Interviewer: The target is a GYD family protein from Pseudomonadota.

Target sequence: MTTFVMVTRVSSDAARSPQSLELLEKRAMEQIRAECPDVKWVHSYALLGPYDYLDIFTAPDIETATKVSALIRTYGRAHSEIWAATNWSAFKEMLHGMPQAA

Starting binder: SMTIEEYVEELEEFGRALRRAGLPDKKVRSLVNFFARLLARAIKAGDEEEALGIVEIMGDSAEQLARQQ

Here is the predicted structure of the unmutated complex.
């Protein structure tokens, strides 16, 4: 299981009303649960910046996270980007296991 | 606007890009089939803007997977 960070920017057309945004989010989440049952949602935030939402979820691989992004784009009418994330402690453990550079 | 043949070519290039990024054949087939279903639904609905958006996601996803080698 890998942690993914997803940032989302809704289109101006999709943001025409609060009801439209809520319906699109509901439909996207329904598709994610159906198509990607191994995804676990950890946190969700509304943002005050160039992106509108930040979501943190776990998935078994990047291929699954890619499907999440695609479902947000098609059913949520929003642009999304995903990044694999590793916590700092786990990252430091990985560095300790690496061979020394020549 | 894109033709059906052009969408098929985009799916084929997506599969090739995923293999170049090192994905095993089972995962390549899974992703290609998934995007093919999304494209087919958009095309059947006549929603060209959605279909082109799906092609953009395919390109973005292949690029991101290549960077995660």
């Amino acid at each position: 299981m890998t942690t993914f960070v997803m940032v989302t920017r809704v289109s101006s057309d999709a943001a025409r009303s609060p009801q439209s945004l809520e319906l699109l989010e509901k439909r996207a989440m329904e598709q994610i649960r159906a198509e990607c049952p191994d995804v676990k949602w950890v946190h969700s935030y509304a943002l005050l910046g160039p992106y509108d939402y930040l979501d943190i979820f776990t998935a078994p691989d990047i291929e699954t996270a890619t499907k999440v992004s695609a479902l947000i784009r098609t059913y949520g009418r929003a642009h999304s980007e995903i990044w694999a994330a590793t916590n700092w402690s786990a990252f430091k453990e990985m560095l300790h296991g690496m061979p020394q550079a020549a | 606007s894109m033709t059906i043949e052009e969408y098929v070519e985009e799916l084929e290039e997506f599969g090739r890009a995923l293999r170049r990024a090192g994905l095993p054949d089972k995962k390549v087939r899974s992703l290609v089939n998934f995007f093919a279903r999304l494209l087919a639904r958009a095309i059947k609905a006549g929603d060209e803007e959605e279909a082109l958006g799906i092609v953009e996601i395919m390109g973005d996803s292949a690029e991101q997977l290549a960077r995660q080698q």

Designer: Every structure and effect on binding here comes from computation rather than experiment.

Interviewer: What does p.Lys27His + p.Ser30Gln + p.Leu38Tyr do to the binder?

Designer: Lys27 forms salt bridges with target Asp61 and Glu63, Ser30 hydrogen-bonds to target Lys67, and Leu38 grazes target Ala70, Thr74 and Tyr75. The mutant comes out behind in the prediction, with no reliable placement. Losing a positive charge beside two acids may contribute.

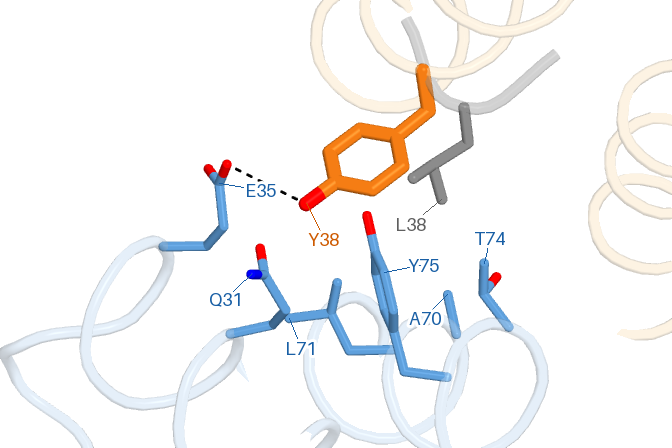
Binder p.Leu38Tyr (old side chain gray, new orange) is shown with target residues in blue, including Ala70, Leu71, Thr74 and Tyr75. Dashes in these pictures mark polar contacts in a single prediction; the text follows the consensus of the predictions, so the two can differ.

Interviewer: What about p.Leu31His + p.Phe34Tyr + p.Ile57Glu?

Designer: Leu31 rests against target Glu63 and Lys67, Phe34 against target Glu35, Lys67, Ala70 and Leu71, and Ile57 against target Ala70 and Arg73. Predicted binding is reduced, and the pose is uncertain. Burying polar groups against this target helix is probably costly.

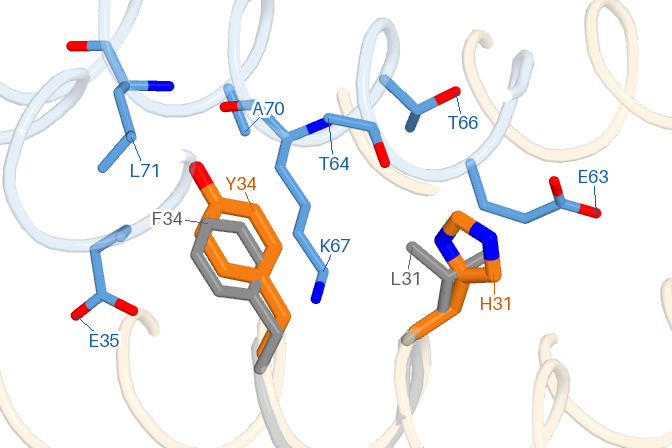
Binder p.Leu31His + p.Phe34Tyr is overlaid on the parent pose near target Glu35, Glu63, Lys67 and Leu71.

Interviewer: And p.Phe34His + p.Leu65Asn?

Designer: Phe34 covers that patch around target Leu71, while Leu65 meets target Ile62. This mutant ranks worse. No dependable structure emerges, but both substitutions plausibly weaken hydrophobic contact.

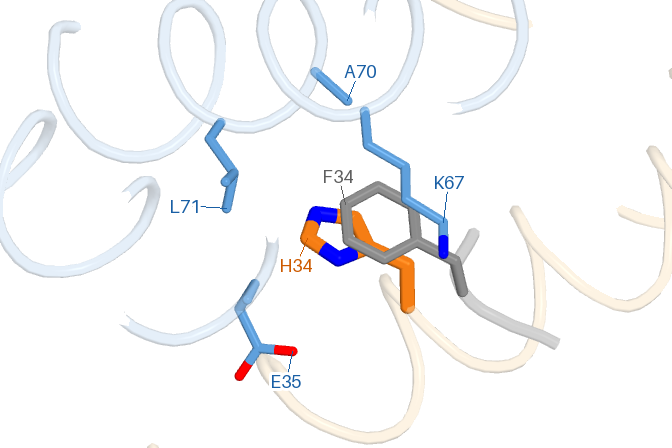
Binder p.Phe34His appears with target Glu35, Lys67, Ala70 and Leu71.

Interviewer: How does p.Glu50Gln + p.Gln64Met fare?

Designer: On the binder's third helix, Glu50 only brushes target Thr74, and Gln64 skims target Ile62, Ile82 and Trp83. The predicted effect is positive, so this becomes the parent sequence. Gln50 hydrogen-bonds to the target backbone at Arg73 and Thr74, Met64 lies against target Ile62, and Leu38 settles onto target Thr74. An amide can donate hydrogen bonds where a carboxylate cannot, and methionine suits a nonpolar neighbour, so either could be responsible.

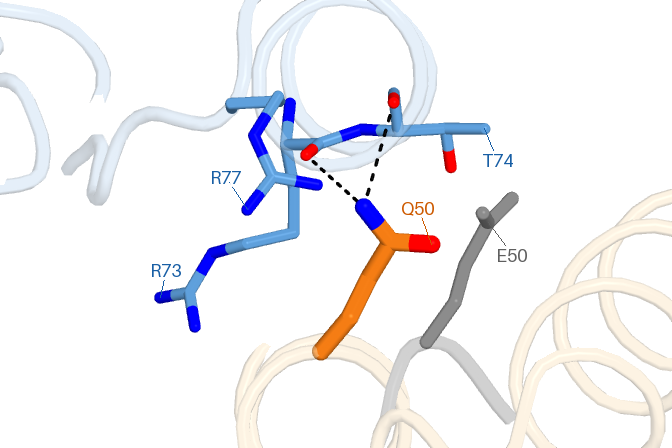
Binder p.Glu50Gln appears with target Arg73, Thr74 and Arg77.

Interviewer: What happens with p.Arg29Lys + p.Arg37Lys + p.Ser61Leu?

Designer: Arg29 has no lasting target contact, Arg37 pairs with target Glu35, and Ser61 hydrogen-bonds to target Thr66. Predicted binding is improved, and all three enter the parent sequence. Leu61 spreads over target Ile62, Glu63 and Thr66. That added packing may outweigh the loss of position 37's salt bridge and a few other contacts.

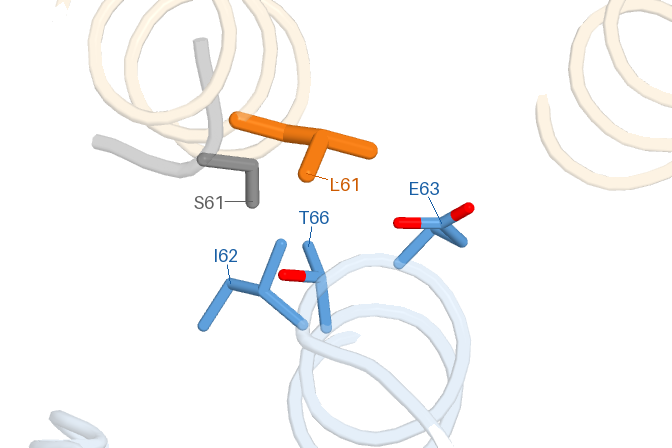
Binder p.Ser61Leu is shown beside target Ile62, Glu63 and Thr66.

Interviewer: And p.Gly53Phe + p.Leu61Gln?

Designer: Gly53 just reaches target Arg73, and Leu61 has the packing I described. The mutant ranks far worse and cannot be placed reliably. A bulky ring may crowd the interface, or glutamine may sacrifice leucine's packing without finding a polar partner.

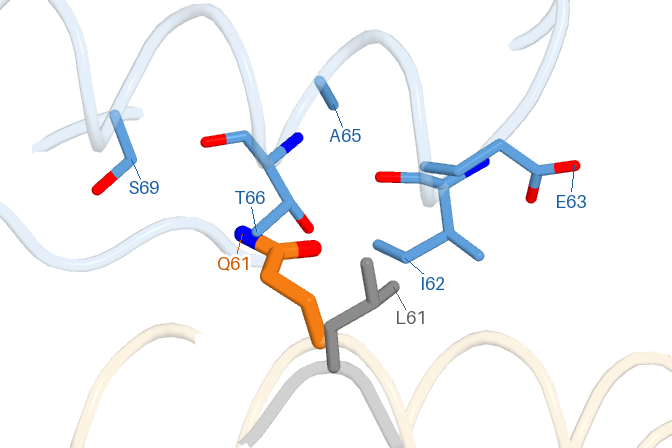
Binder p.Leu61Gln is overlaid on the parent pose near target Ile62, Glu63 and Thr66.

Interviewer: What does p.Arg41Leu + p.Gln50Tyr do?

Designer: Arg41 lies along target Thr74 and Tyr75, and Gln50 bonds to the backbone of target Thr74. The pair is predicted to be harmful. Tyr50 contacts target Arg73 and hydrogen-bonds to target Arg77, while Leu41 hardly reaches target Tyr75. The new contacts apparently fail to repay the lost backbone bond and packing.

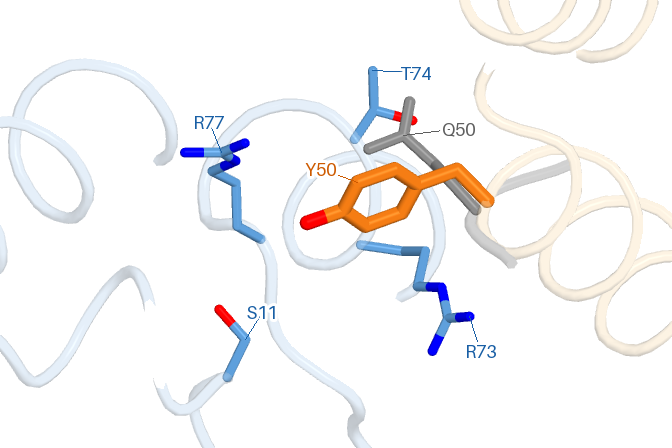
Binder p.Gln50Tyr appears with target Ser11, Arg73, Thr74 and Arg77.

Interviewer: How about p.Lys27Ser + p.Arg41Ala?

Designer: Lys27 bridges target Asp61 and Glu63, while Arg41, farther along the binder's second helix, leans on target Thr74 and Tyr75. The predicted effect is strongly negative. Ser27 hydrogen-bonds to target Glu63, but both salt bridges disappear, Ala41 loses touch, and the binder shifts. The two long, basic side chains may hold this helix in position.

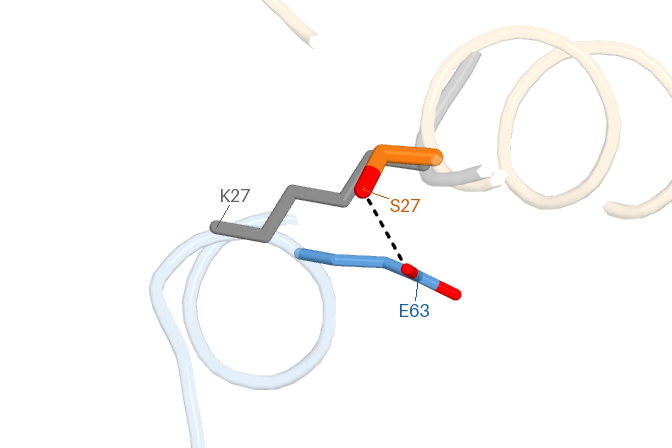
Binder p.Lys27Ser is shown near target Glu63, with the parent overlaid on the mutant pose.

Interviewer: And p.Leu38Ile + p.Leu61Val + p.Leu65Val?

Designer: Leu38 touches target Ala70, Leu71 and Thr74, and the other two leucines gather around target Ile62. The mutant comes out far behind in the prediction, without a trustworthy pose. Hydrophobicity alone seems insufficient: beta-branched side chains reach differently and suit helices less well.

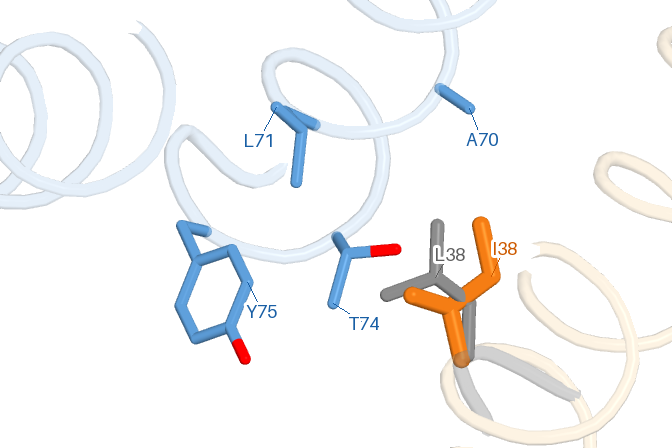
Binder p.Leu38Ile is overlaid on the parent pose near target Ala70, Leu71, Thr74 and Tyr75.

Interviewer: What comes of p.Phe34Leu + p.Ile57Met?

Designer: Phe34 spans target Glu35, Lys67, Ala70 and Leu71, and Ile57 meets target Ala70 and Arg73. Predicted binding is greatly reduced. Met57 keeps those partners and adds target Ser69, whereas Leu34 retains only target Lys67. That points toward the missing ring, although binder Ile54 also loses packing and methionine could share the blame.

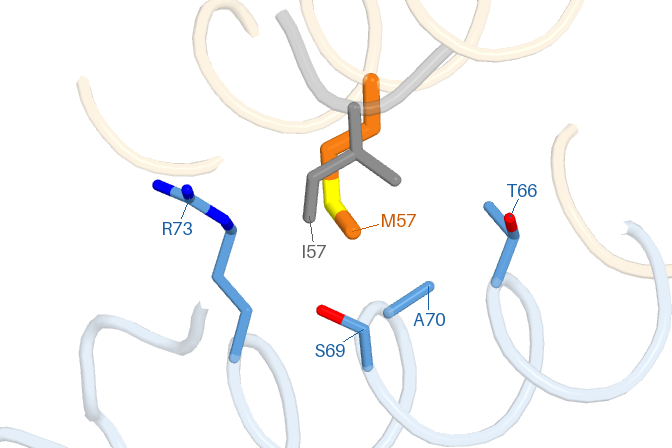
Binder p.Ile57Met appears with target Thr66, Ser69, Ala70 and Arg73.

Interviewer: What about p.Lys44Glu + p.Leu61Asp?

Designer: Lys44 has no stable target partner, and Leu61 covers target Ile62, Glu63 and Thr66. This mutant comes out ahead in the prediction and becomes the parent sequence. Binder Asp61 stays against target Thr66 and forms a salt bridge with target Arg73, while Glu44 remains unengaged. Elsewhere, Lys37 pairs with target Glu35 and Ser30 bonds to target Lys67, though Leu38 and Arg41 lose some packing. Better charge pairing plausibly outweighs the lost hydrophobic contact.

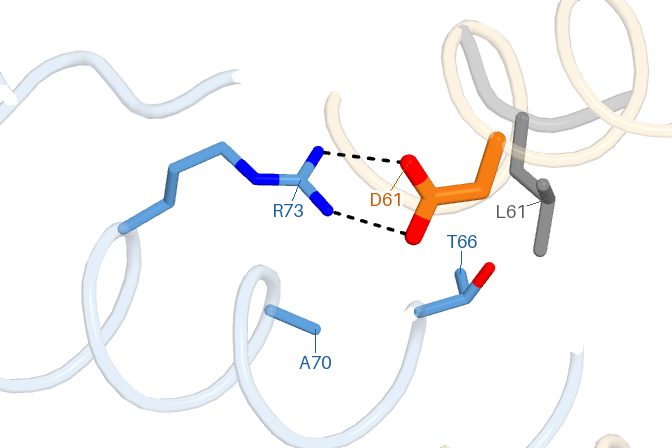
Binder p.Leu61Asp is shown near target Thr66, Ala70 and Arg73, with the parent overlaid on the mutant pose.

Interviewer: How does p.Leu23Asp + p.Gln68Met compare?

Designer: Leu23, in a binder loop, touches target Glu63, and Gln68 touches target Ile62. It ranks much worse, with no convincing pose. Repulsion between the new aspartate and target Glu63 is a reasonable guess, though the methionine's effect cannot be separated.

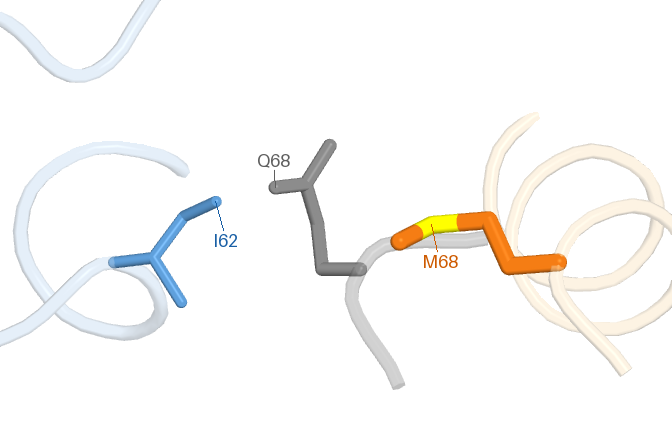
Binder p.Gln68Met is overlaid on the parent pose beside target Ile62.

Interviewer: And p.Arg41Leu + p.Gln50Asn + p.Asp60Val?

Designer: Arg41 now hydrogen-bonds to target Gln31 and pairs with target Glu35. Gln50 holds the backbone of target Thr74, and Asp60 grazes target Arg73. The predicted effect is negative. Asn50 keeps the backbone bond and adds one to target Arg73, and Val60 meets target Glu81, but Leu41 only skims target Tyr75. The binder shifts, and lost salt bridges from its positions 27, 37 and 41 probably outweigh the gains.

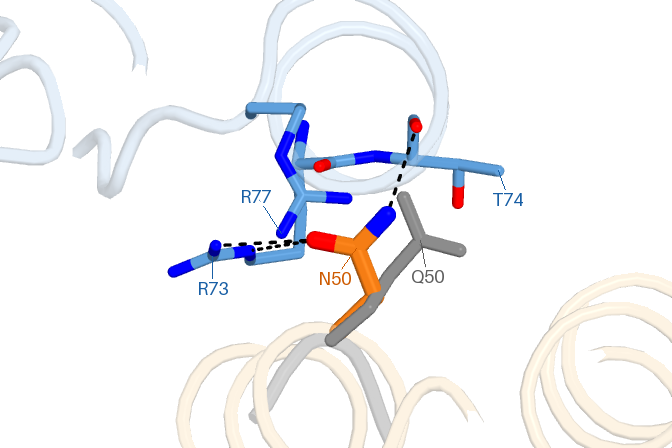
Binder p.Gln50Asn is shown near target Arg73, Thr74 and Arg77, with the parent overlaid on the mutant pose.

Interviewer: What does p.Phe34Glu + p.Phe35Met + p.Asp60Ala do?

Designer: Both phenylalanines touch target Ala70, and Asp60 has only marginal contact with target Arg73. The combination is predicted to be very harmful, and its placement is unresolved. Glu34 would put a negative charge near target Glu35 and the nonpolar target Leu71, likely a poor match for both.

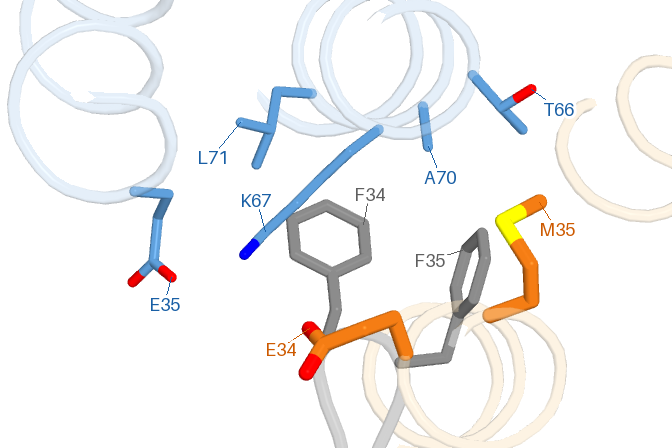
Binder p.Phe34Glu + p.Phe35Met appears with target Glu35, Thr66, Lys67, Ala70 and Leu71.

Interviewer: How about p.Arg41Gly + p.Gln50Tyr?

Designer: Arg41 engages target Gln31 and Glu35, and Gln50 engages target Thr74. Predicted binding is sharply reduced, with no reliable structure to inspect. Glycine removes a charged partner and may loosen the helix, while tyrosine probably forfeits the backbone bond again.

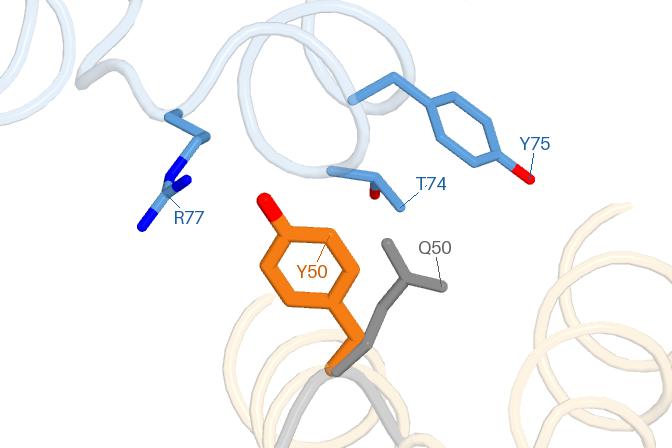
Binder p.Gln50Tyr is overlaid on the parent pose near target Thr74, Tyr75 and Arg77.

Interviewer: And p.Ser30Ala + p.Phe34Ala + p.Asp61Glu?

Designer: Ser30 bonds to target Lys67, Phe34 covers the patch around target Leu71, and binder Asp61 pairs with target Arg73. The mutant ranks far worse, and its pose is doubtful. Removing the ring and a hydrogen bond could explain that, so glutamate's own effect remains unknown.

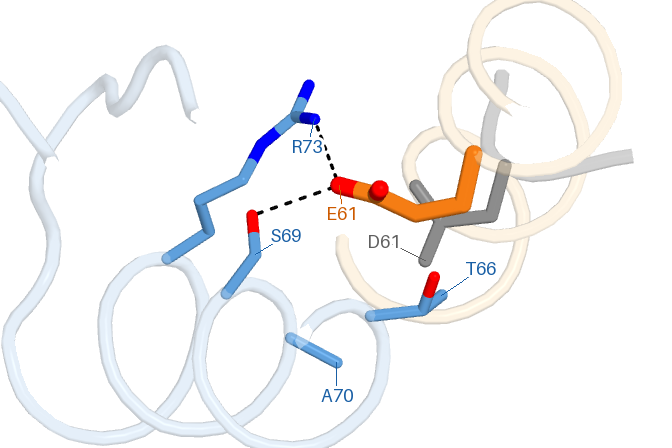
Binder p.Asp61Glu appears with target Thr66, Ser69, Ala70 and Arg73.

Interviewer: What happens with p.Lys37His + p.Asp61His?

Designer: These binder residues form salt bridges with target Glu35 and Arg73, respectively. The mutant comes out well behind in the prediction, lacking a credible pose. Histidine is mostly neutral, so it probably sustains neither bridge.

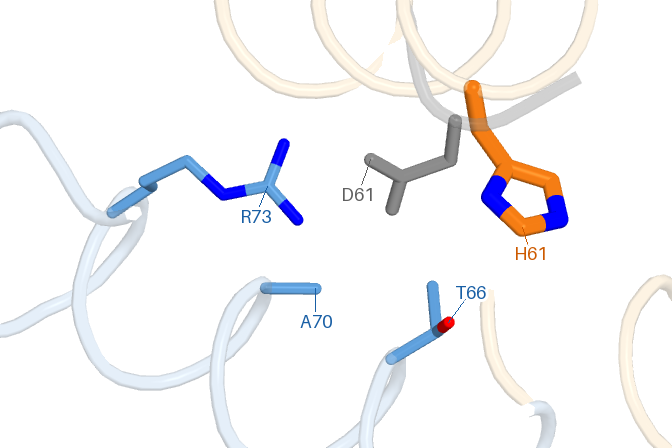
Binder p.Asp61His is overlaid on the parent pose near target Thr66, Ala70 and Arg73.

Interviewer: And p.Phe34Ile + p.Phe35Ile?

Designer: Both rings meet target Ala70, with Phe34 also reaching target Glu35, Lys67 and Leu71. The predicted effect is strongly negative, and the arrangement is uncertain. Isoleucine presumably lacks the breadth to fill the space the rings leave.

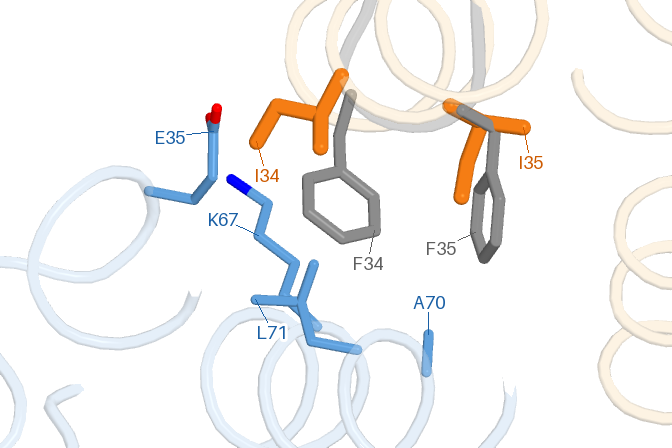
Binder p.Phe34Ile + p.Phe35Ile appears with target Glu35, Lys67, Ala70 and Leu71.

Interviewer: Which design ranks best overall?

Designer: The one carrying p.Arg29Lys + p.Arg37Lys + p.Lys44Glu + p.Glu50Gln + p.Ser61Asp + p.Gln64Met. It ranks far better than the start, with a confidently predicted interface.

Its sequence is: SMTIEEYVEELEEFGRALRRAGLPDKKVKSLVNFFAKLLARAIEAGDEEQALGIVEIMGDDAEMLARQQ

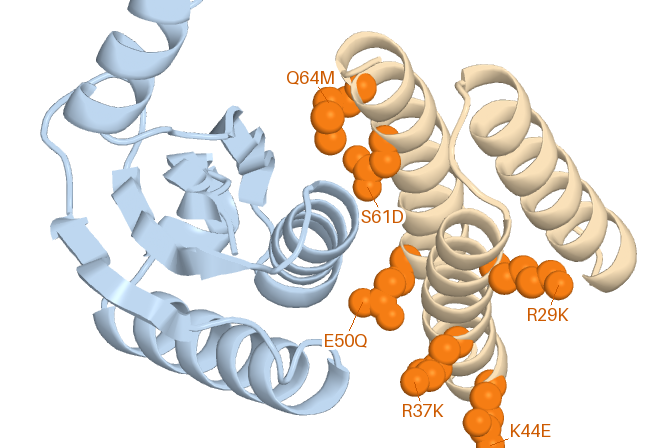
The final complex shows the target in pale blue and the binder in pale orange, with side chains that differ from the start as orange spheres.

Interviewer: What does this target want from a binder?

Designer: The predictions favor a hydrophobic face against the target helix running from Ile62 to Tyr75. On the binder, that means Phe34 supported by Leu31, Phe35, Leu38, Ile54, Ile57, Met64 and Leu65. Around it, they favor complementary charges: Lys27 for target Asp61 and Glu63, Lys37 and Arg41 for target Glu35, and binder Asp61 for target Arg73, although leucine also serves at that position through packing. Gln50 adds an amide for the backbone of target Thr74.

They disfavor mutants that replace binder Phe34 or Arg41, remove the charge of Lys27, swap the interface leucines for beta-branched residues, or put an acid at position 23. Because the substitutions always come in groups, each single-position preference remains an inference.